# Substitutions in a minibinder designed against a Chloroflexus short-chain dehydrogenase/reductase

The target was the short-chain dehydrogenase/reductase SDR from Chloroflexus.

Target sequence: MFDLSNRTAIVTGAGRGIGRAIAAALVAHGARVALFDRDPTLLTDATETLGAITLSIVVDVADATNVQAAIETVIEQWGRIDILVNNAAILSTKPFLELTPSEWEQTLAVNLNALYYTCRAVVPTMIATGYGRLITIASVAGKRGGGILGNAAYSAAKAGTIGLTKALARELAPYGITANAICPGPVETPLLASMTAEQRTRAQRLIPLGRFAHPTEVAAAVVFLASAEAAFITGETLDVDGGITMD

Starting binder sequence: ETANEEAAEIYKAIEKKYPDVSMAVDHKNPKEEVILKFTSASSKSADFTPESVRDILRKELGADAEIKDGKVIVRYKGFNFSIKVRNLANESR

The two are predicted to dock like this:
Amino acid sequence: MFDLSNRTAIVTGAGRGIGRAIAAALVAHGARVALFDRDPTLLTDATETLGAITLSIVVDVADATNVQAAIETVIEQWGRIDILVNNAAILSTKPFLELTPSEWEQTLAVNLNALYYTCRAVVPTMIATGYGRLITIASVAGKRGGGILGNAAYSAAKAGTIGLTKALARELAPYGITANAICPGPVETPLLASMTAEQRTRAQRLIPLGRFAHPTEVAAAVVFLASAEAAFITGETLDVDGGITMD
Amino acid sequence: ETANEEAAEIYKAIEKKYPDVSMAVDHKNPKEEVILKFTSASSKSADFTPESVRDILRKELGADAEIKDGKVIVRYKGFNFSIKVRNLANESR
């Protein structure tokens, strides 16, 4: 069940955290996985345990020509792209009046515009094969207007990814391509390591299940949405948030 | 044990002149020879060639770099690299 043998996948932001867990889960289900990350040192750490079925690619997803080059490398290596997981993101945390135009623009470039670049680059190959899974890691911040750490820029970008997912789902459905988003709540990652014990306790009280998610719990949802079994699910926004949103 | 820092230094030296470049790392046998693939899709990088890469690595890193069979063969800080260079802007696509 949820066999991904002979599928090829791309995971952005795959050097650590949720992206690394997603890449590992896809490999465990039989996929070949290209790990995209801006930081070359993070990719090396992530891929030592995943083995030869993976390809590590240093790429800035906010740069359209950089993305084009990276995607072409995957096509040259494996001849197809079946699964795209848009996970790369940067966090923005400043209060609205301290948020600069530069930080706003950078947040949107990575967290929203990059989805356009990666999706535009992979969709032609998915149309050609008749199989495609576009999966976006959004956030509860995109639904709620803020999360534990994310600010107005982060929330706006993540809400935009939900809108983009729905548009792609509608337009690409005739080609056998599905597009879905996952909205995680707080997840145990290095990003959250800076929280004080008090901040952590307050955040956990907002979660009906009383804890943060493990990255593998988000990864499990990705494997399901990537599978052939999910062929009738498109344009969906799945909360993996321990009950924070309930929509 | 692996050449991770050295590969990152190679990437940063090349990216300085070709900021649109991506680098793929082949995980096949990192202890003997690290295989790197640099790809550019920018029309602004028409001069992105094995020769340009060799010259950058010699100048910026002081690396022992030579072209052999269309690849850049590099010895740097005790590690061996084989670098493939692909310039999509110069292809008919």
């Amino acid at each position: 069940m949820f066999d991904l043998s002979n599928r090829t996948a791309i995971v952005t932001g795959a050097g650590r955290g949720i992206g690394r867990a997603i890449a590992a889960a896809l490999v465990a289900h039989g996929a070949r996985v290209a790990l995209f990350d801006r930081d070359p040192t993070l990719l090396t750490d992530a891929t030592e345990t995943l083995g030869a079925i993976t390809l590590s690619i240093v790429v800035d997803v906010a740069d359209a020509t950089n993305v084009q080059a990276a995607i072409e490398t995957v096509i040259e290596q494996w001849g197809r792209i079946d699964i795209l997981v848009n996970n790369a993101a940067i966090l923005s945390t400043k209060p609205f009046l301290e948020l600069t135009p530069s930080e706003w623009e950078q947040t949107l470039a990575v967290n929203l515009n990059a989805l356009y670049y990666t999706c535009r680059a992979v969709v032609p190959t998915m149309i050609a094969t008749g199989y495609g899974r576009l999966i976006t890691i959004a956030s509860v911040a995109g639904k709620r207007g803020g999360g534990i750490l994310g600010n107005a820029a982060y929330s706006a970008a993540k809400a935009g990814t939900i809108g983009l997912t729905k548009a792609l789902a509608r337009e690409l459905a005739p080609y056998g391509i599905t597009a879905n988003a996952i909205c995680p709540g707080p997840v145990e990652t290095p990003l959250l390591a800076s929280m004080t014990a008090e901040q952590r306790t307050r955040a956990q009280r907002l979660i009906p299940l009383g804890r943060f998610a493990h990255p593998t719990e988000v990864a499990a949802a990705v494997v399901f949405l990537a599978s052939a079994e999910a062929a009738f699910i498109t344009g969906e926004t799945l909360d993996v948030d321990g009950g924070i949103t309930m929509d | 044990e692996t050449a991770n820092e050295e590969a990152a230094e190679i990437y940063k030296a090349i990216e300085k002149k070709y900021p649109d470049v991506s680098m793929a790392v082949d995980h096949k046998n990192p202890k003997e020879e690290v295989i790197l693939k640099f790809t550019s899709a920018s029309s602004k990088s028409a001069d992105f060639t094995p020769e340009s890469v060799r010259d950058i690595l010699r100048k910026e890193l002081g690396a022992d770099a030579e072209i052999k069979d269309g690849k850049v063969i590099v010895r740097y800080k005790g590690f061996n690299f084989s670098i493939k260079v692909r310039n999509l802007a110069n292809e008919s696509r």

All structures and changes in binding described here were computed, not measured.

(1) Changing binder asparagine 4 to lysine and histidine 27 to serine left the modelled interface about as good as before. In the first helix, Lys4 rested on target Thr44, as Asn4 had. Loop residue His27 had hydrogen-bonded to target Thr47 and Ser56, whereas the shorter serine only grazed Thr44, and binder Ala24 lost contact with target Ile57. The histidine's bonds therefore seemed dispensable. The parent sequence was retained.

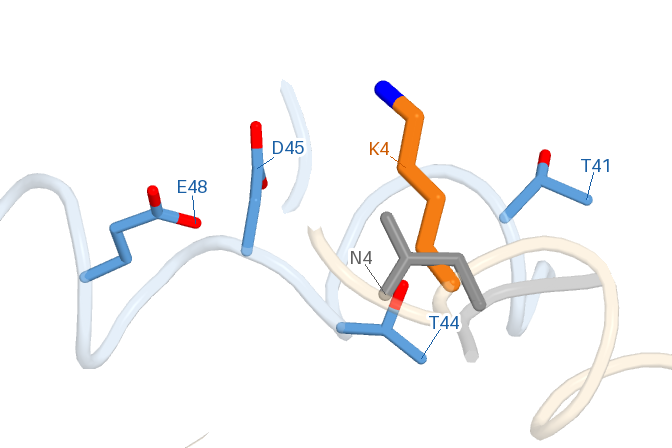
Asparagine 4 to lysine near target Thr44 and Glu48, with the old side chain gray, the new one orange and target residues blue. Each close-up shows one of several predicted models, with close polar atoms joined by dashes; the text counts only contacts that most of the models share.

(2) The mutant combining tyrosine 11 to lysine with threonine 39 to isoleucine was far less likely to bind, by the model, and had no reliable placement. Tyr11, in the first helix, had packed against target Val58, while Thr39, in the second strand, had touched target Ala69 and hydrogen-bonded to Thr73. Losing either the aromatic ring or the threonine hydroxyl could have been responsible.

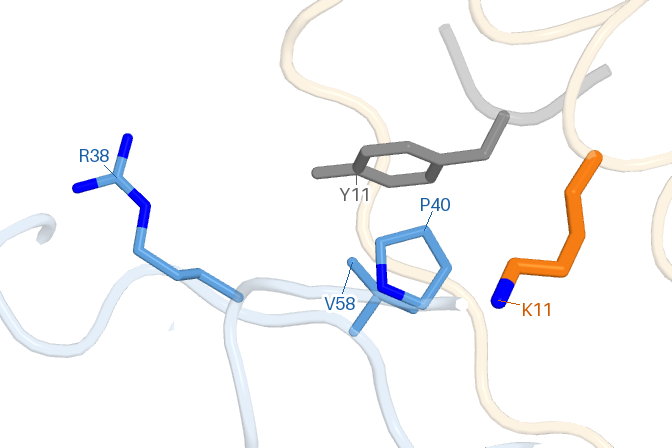
Tyrosine 11 to lysine, with target Arg38, Pro40 and Val58.

(3) Together, alanine 8 to valine, alanine 24 to glutamine, histidine 27 to serine and threonine 39 to glutamine were computed to be highly unfavorable. No dependable complex emerged. Helical Ala8 had lain against target Pro40, and Ala24, in the first strand, against target Leu55 and Ile57. Since Ser27 had been tolerated in mutant 1, crowding at positions 8, 24 or 39 was the likelier cause.

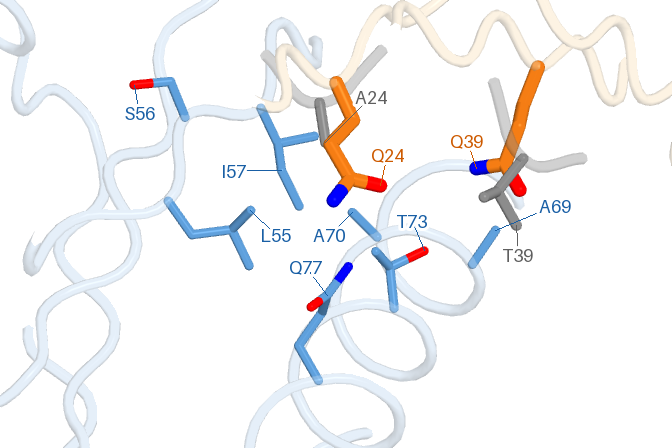
Alanine 24 to glutamine and threonine 39 to glutamine, with target residues including Leu55, Ile57, Ala69 and Thr73.

(4) With alanine 41 to glutamate alone, the modelled interface deteriorated sharply, leaving the binder's position uncertain. This loop alanine had sat against Gln68 and Ala69 of a target helix. Glutamate may have been too large for the space, or repelled by nearby target Glu72.

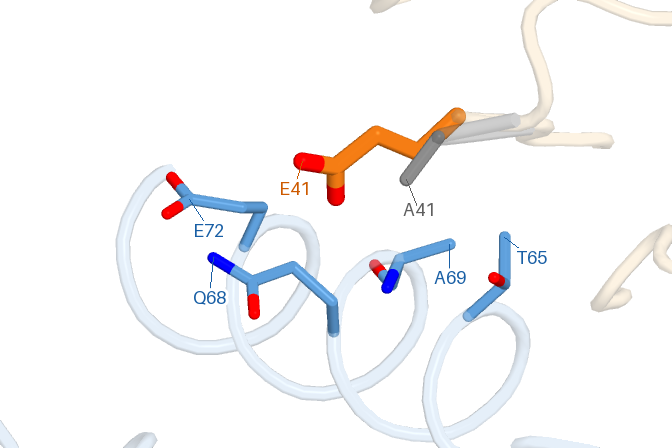
Alanine 41 to glutamate beside target Thr65, Gln68, Ala69 and Glu72.

(5) A mutant carrying serine 22 to methionine, methionine 23 to phenylalanine, alanine 24 to asparagine and leucine 88 to valine was expected to be a much weaker binder, and could not be docked with confidence. Three substitutions fell in the first strand, which paired with a target strand. There, Ser22 had made only light contacts, Met23 had packed on target Val58 and shared backbone hydrogen bonding with it, and Ala24 had met target Leu55 and Ile57. Loop residue Leu88 had leaned on target Glu72. Disturbed strand pairing was plausible, but no single substitution could be blamed.

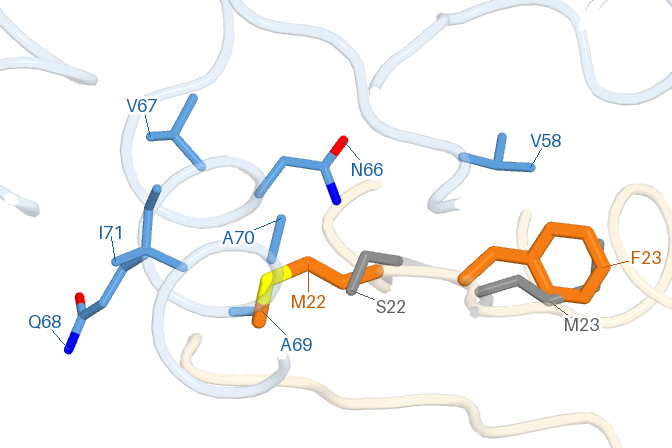
Serine 22 to methionine and methionine 23 to phenylalanine, superposed on the earlier design's pose, with target Val58 and Asn66 through Ile71.

(6) Histidine 27 to asparagine made no appreciable difference to predicted binding. Asn27 gave up the hydrogen bonds to target Thr47 and Ser56 and merely brushed Glu48. As in mutant 1, these bonds appeared to add little, perhaps because water could replace them. The starting design remained the parent sequence.

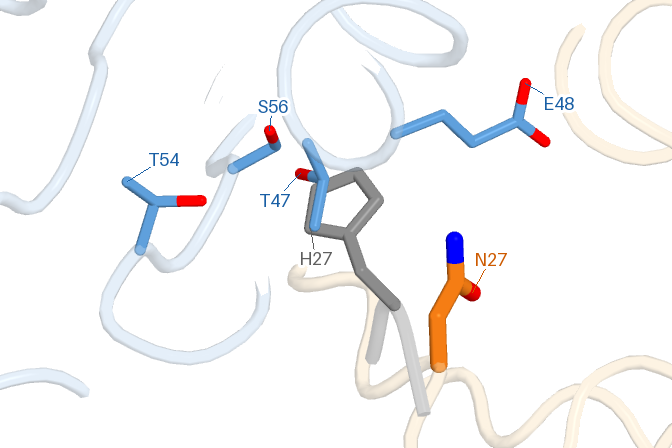
Histidine 27 to asparagine, with target Thr47, Glu48, Thr54 and Ser56.

(7) On its own, tyrosine 11 to valine was markedly inferior by the score and yielded no credible binding mode. Valine is hydrophobic, but was probably too short to cover target Val58 as the ring had. Together with mutant 2, this suggested that position 11 needed a broad, largely nonpolar side chain.

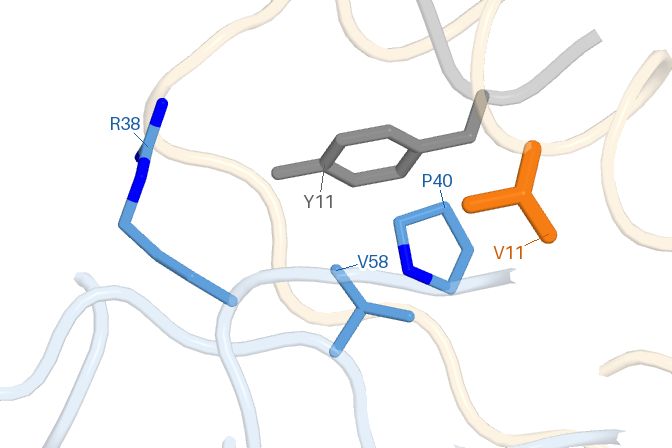
Tyrosine 11 to valine, with target Arg38, Pro40 and Val58.

(8) When lysine 12 to arginine, serine 22 to isoleucine, lysine 28 to glutamate and valine 34 to methionine were combined, the modelled interface improved. Where Ser22 had only skimmed the surface, Ile22 packed against target Ile57, Val59, Asn66, Ala69 and Ala70, filling a mostly nonpolar hollow between strand and helix. Loop residue Glu28 gained packing and a backbone hydrogen bond with target Ala52. Binder His27 added a backbone bond to target Thr54 and packed on Thr54 and Leu55, although binder Val21 lost its bond to target Asn66. Helical Arg12 scarcely reached target Pro40, and Met34, in the second strand, made no lasting target contact. Burial of Ile22 and the extended backbone pairing were both plausible contributors, though neither was tested alone. This mutant became the parent sequence.

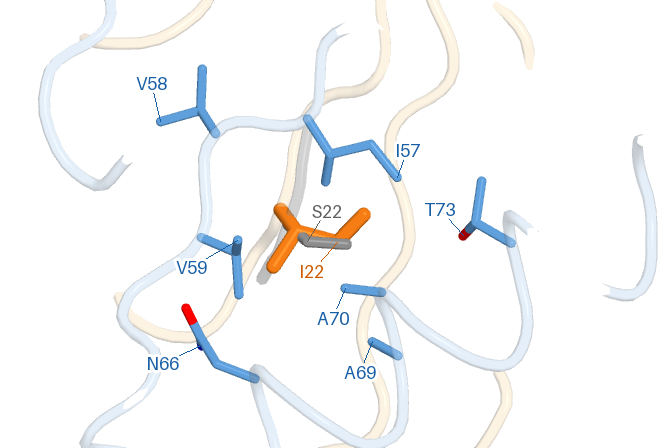
Serine 22 to isoleucine among target Ile57, Val59, Asn66, Ala69 and Ala70.

(9) Methionine 23 to phenylalanine with aspartate 26 to glutamate was computed to be strongly unfavorable, and no trustworthy pose remained. In the first strand, Met23 had been backbone-paired with target Val58, and Asp26 had hydrogen-bonded to target Gln77. A rigid ring may have fitted poorly at position 23, as possibly in mutant 5, or the longer acid may have missed Gln77.

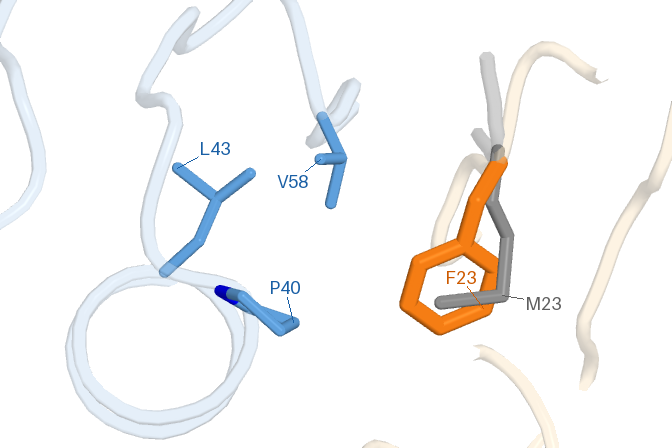
Methionine 23 to phenylalanine near target Pro40, Leu43 and Val58.

(10) The single substitution asparagine 4 to glutamine gave a mutant expected to be a stronger binder. Asn4 had packed on target Leu43 and Thr44. Gln4 kept the Thr44 contact and hydrogen-bonded to target Thr47, presumably because an extra methylene brought its amide within reach. Binder Thr2 gained a hydrogen bond to target Glu48 and binder His27 gained packing on target Ile53, while binder Glu28 lost its contacts with target Ala52. Gln4 was carried into the parent sequence.

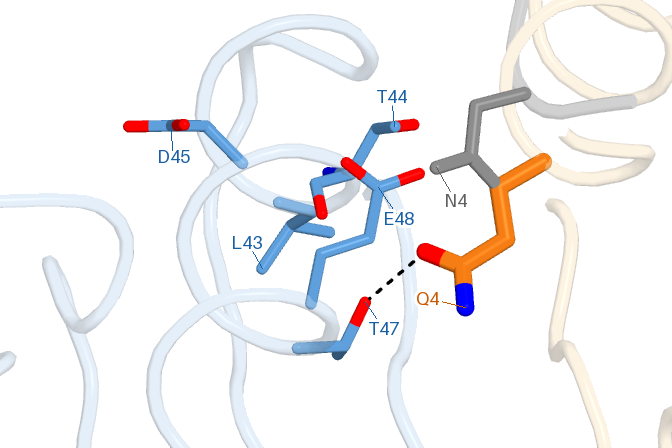
Asparagine 4 to glutamine, with target Leu43, Thr44, Thr47 and Glu48.

(11) Methionine 23 to arginine made the binder much less likely to bind, by the model. Arg23 nevertheless kept both the packing and the backbone bonding with target Val58, and only the bond from binder Thr2 to target Glu48 disappeared. The contacts did not account for so large a decline, although a charge in these nonpolar surroundings may have been costly.

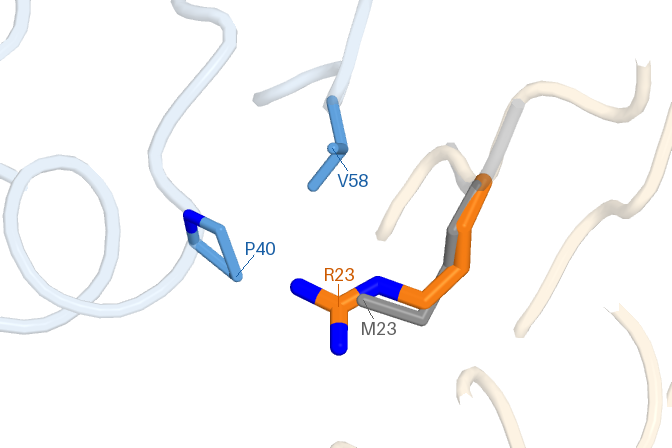
Methionine 23 to arginine beside target Pro40 and Val58.

(12) The pair glutamate 6 to alanine and alanine 8 to glutamate, both in the first helix, was superior by the score. Position 6 had no persistent target contact before or after. Ala8 had packed only on target Pro40, whereas Glu8 also packed on Thr41 and hydrogen-bonded to Thr41 and Thr44. Threonine hydroxyls are good donors to a carboxylate, which offered a likely explanation, although Ala6 might also have stabilized the helix. Both substitutions entered the parent sequence.

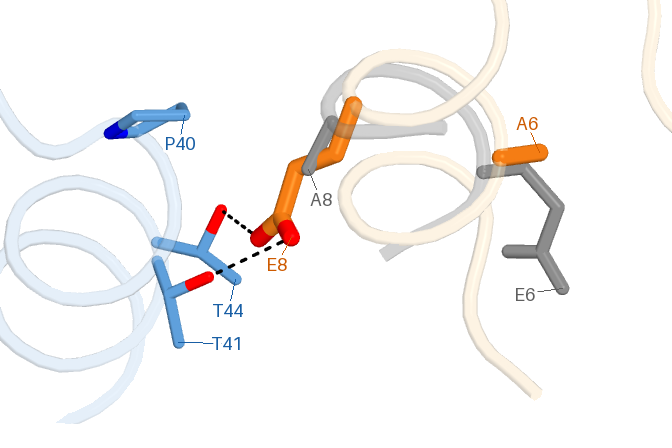
Alanine 8 to glutamate and glutamate 6 to alanine, with target Pro40, Thr41 and Thr44.

(13) After alanine 24 to asparagine and aspartate 26 to leucine, the modelled interface deteriorated severely and the binder had no well-defined position. Asparagine put a larger, polar group where Ala24 had met target Ile57, and leucine could not reproduce the hydrogen bond from Asp26 to target Gln77. Either might have unsettled the first strand.

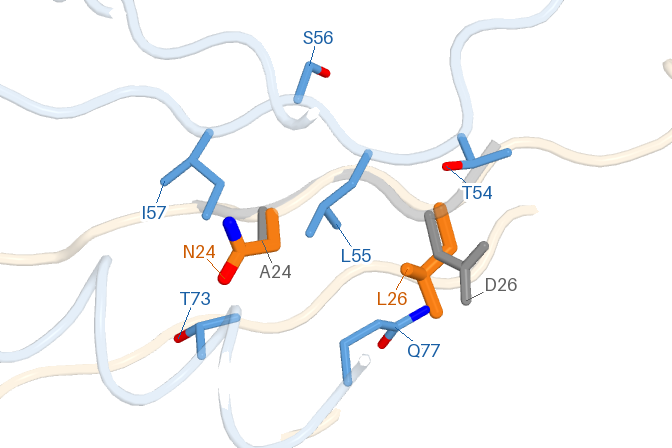
Alanine 24 to asparagine and aspartate 26 to leucine, superposed on the earlier design's pose, with target residues including Ile57 and Gln77.

(14) Threonine 2 to isoleucine was computed to be roughly neutral. Near the binder's amino terminus, a hydrogen bond to target Glu48 gave way to packing on the same residue, an apparently even exchange. The parent sequence was kept.

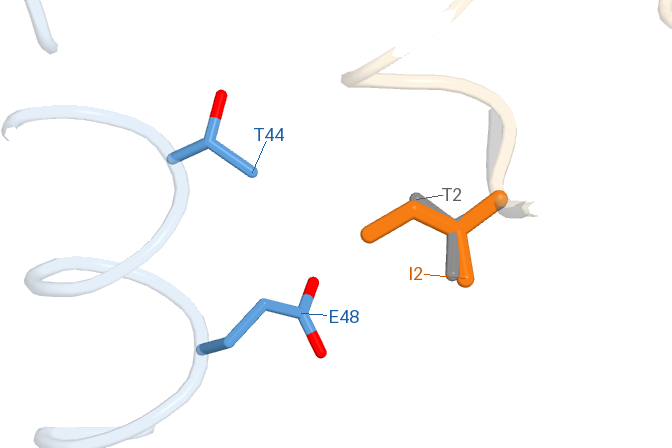
Threonine 2 to isoleucine near target Thr44 and Glu48.

(15) Combining glutamine 4 to methionine, isoleucine 22 to threonine, glutamate 28 to tryptophan and alanine 41 to leucine produced a mutant predicted to bind far more weakly, with no convincing pose. Methionine lacked the amide that had bonded to target Thr47, and threonine was smaller and more polar than the isoleucine in the hollow. Tryptophan added bulk where Glu28 had touched target Thr54, as did leucine where Ala41 had met target Thr65 and Gln68. Crowding at position 41 would agree with mutant 4, but the four effects could not be separated.

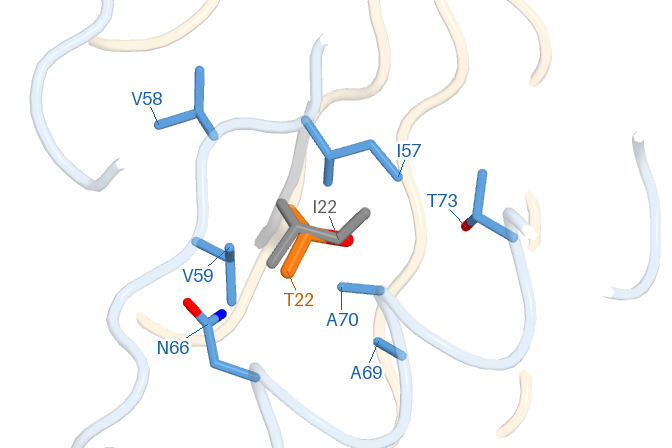
Isoleucine 22 to threonine among target Ile57, Val59, Asn66, Ala69 and Ala70.

Mutant 12 was the best design overall, far superior to the start by the score and with a confidently modelled interface. It differed from the start by Gln4, Ala6, Glu8, Arg12, Ile22, Glu28 and Met34.

Final binder sequence: ETAQEAAEEIYRAIEKKYPDVIMAVDHENPKEEMILKFTSASSKSADFTPESVRDILRKELGADAEIKDGKVIVRYKGFNFSIKVRNLANESR

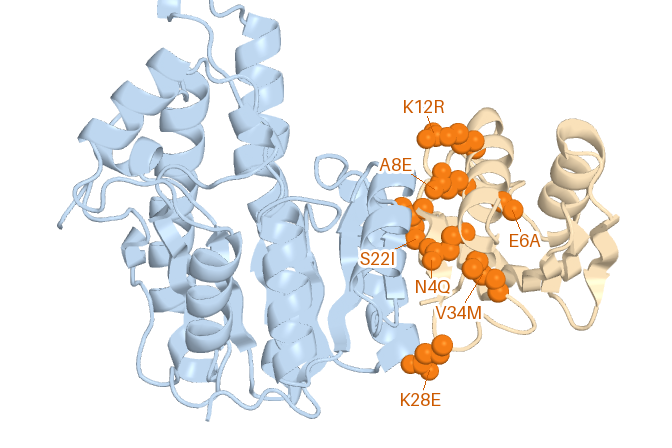
The final complex, with the target pale blue, the binder pale orange and side chains that differ from the start shown as orange spheres.

Overall, the predictions favored a binder strand whose backbone paired, at positions 23, 25 and 27, with target Val58, Ser56 and Thr54. Its preferred side chains were a branched hydrophobic one at 22 for the hollow lined by target Ile57, Val59, Ala69 and Ala70, methionine at 23, a small one at 24, and aspartate at 26 facing target Gln77. The first helix did best with aromatic Tyr11 over target Pro40 and Val58, and with long polar residues, Gln4 and Glu8, reaching target Thr41, Thr44 and Thr47. Against the target helix spanning Thr65 to Gln77, the favored design kept Thr39, a small Ala41, and a salt bridge from Arg86 to target Glu76, although Arg86 was never varied. Positions 2 and 27 tolerated the replacements tried. The clearest things to avoid were valine at 11, arginine at 23 and glutamate at 41, each predicted to be very damaging alone. Substitutions at 24, 26 and 39 also looked risky, but were tested only in combinations.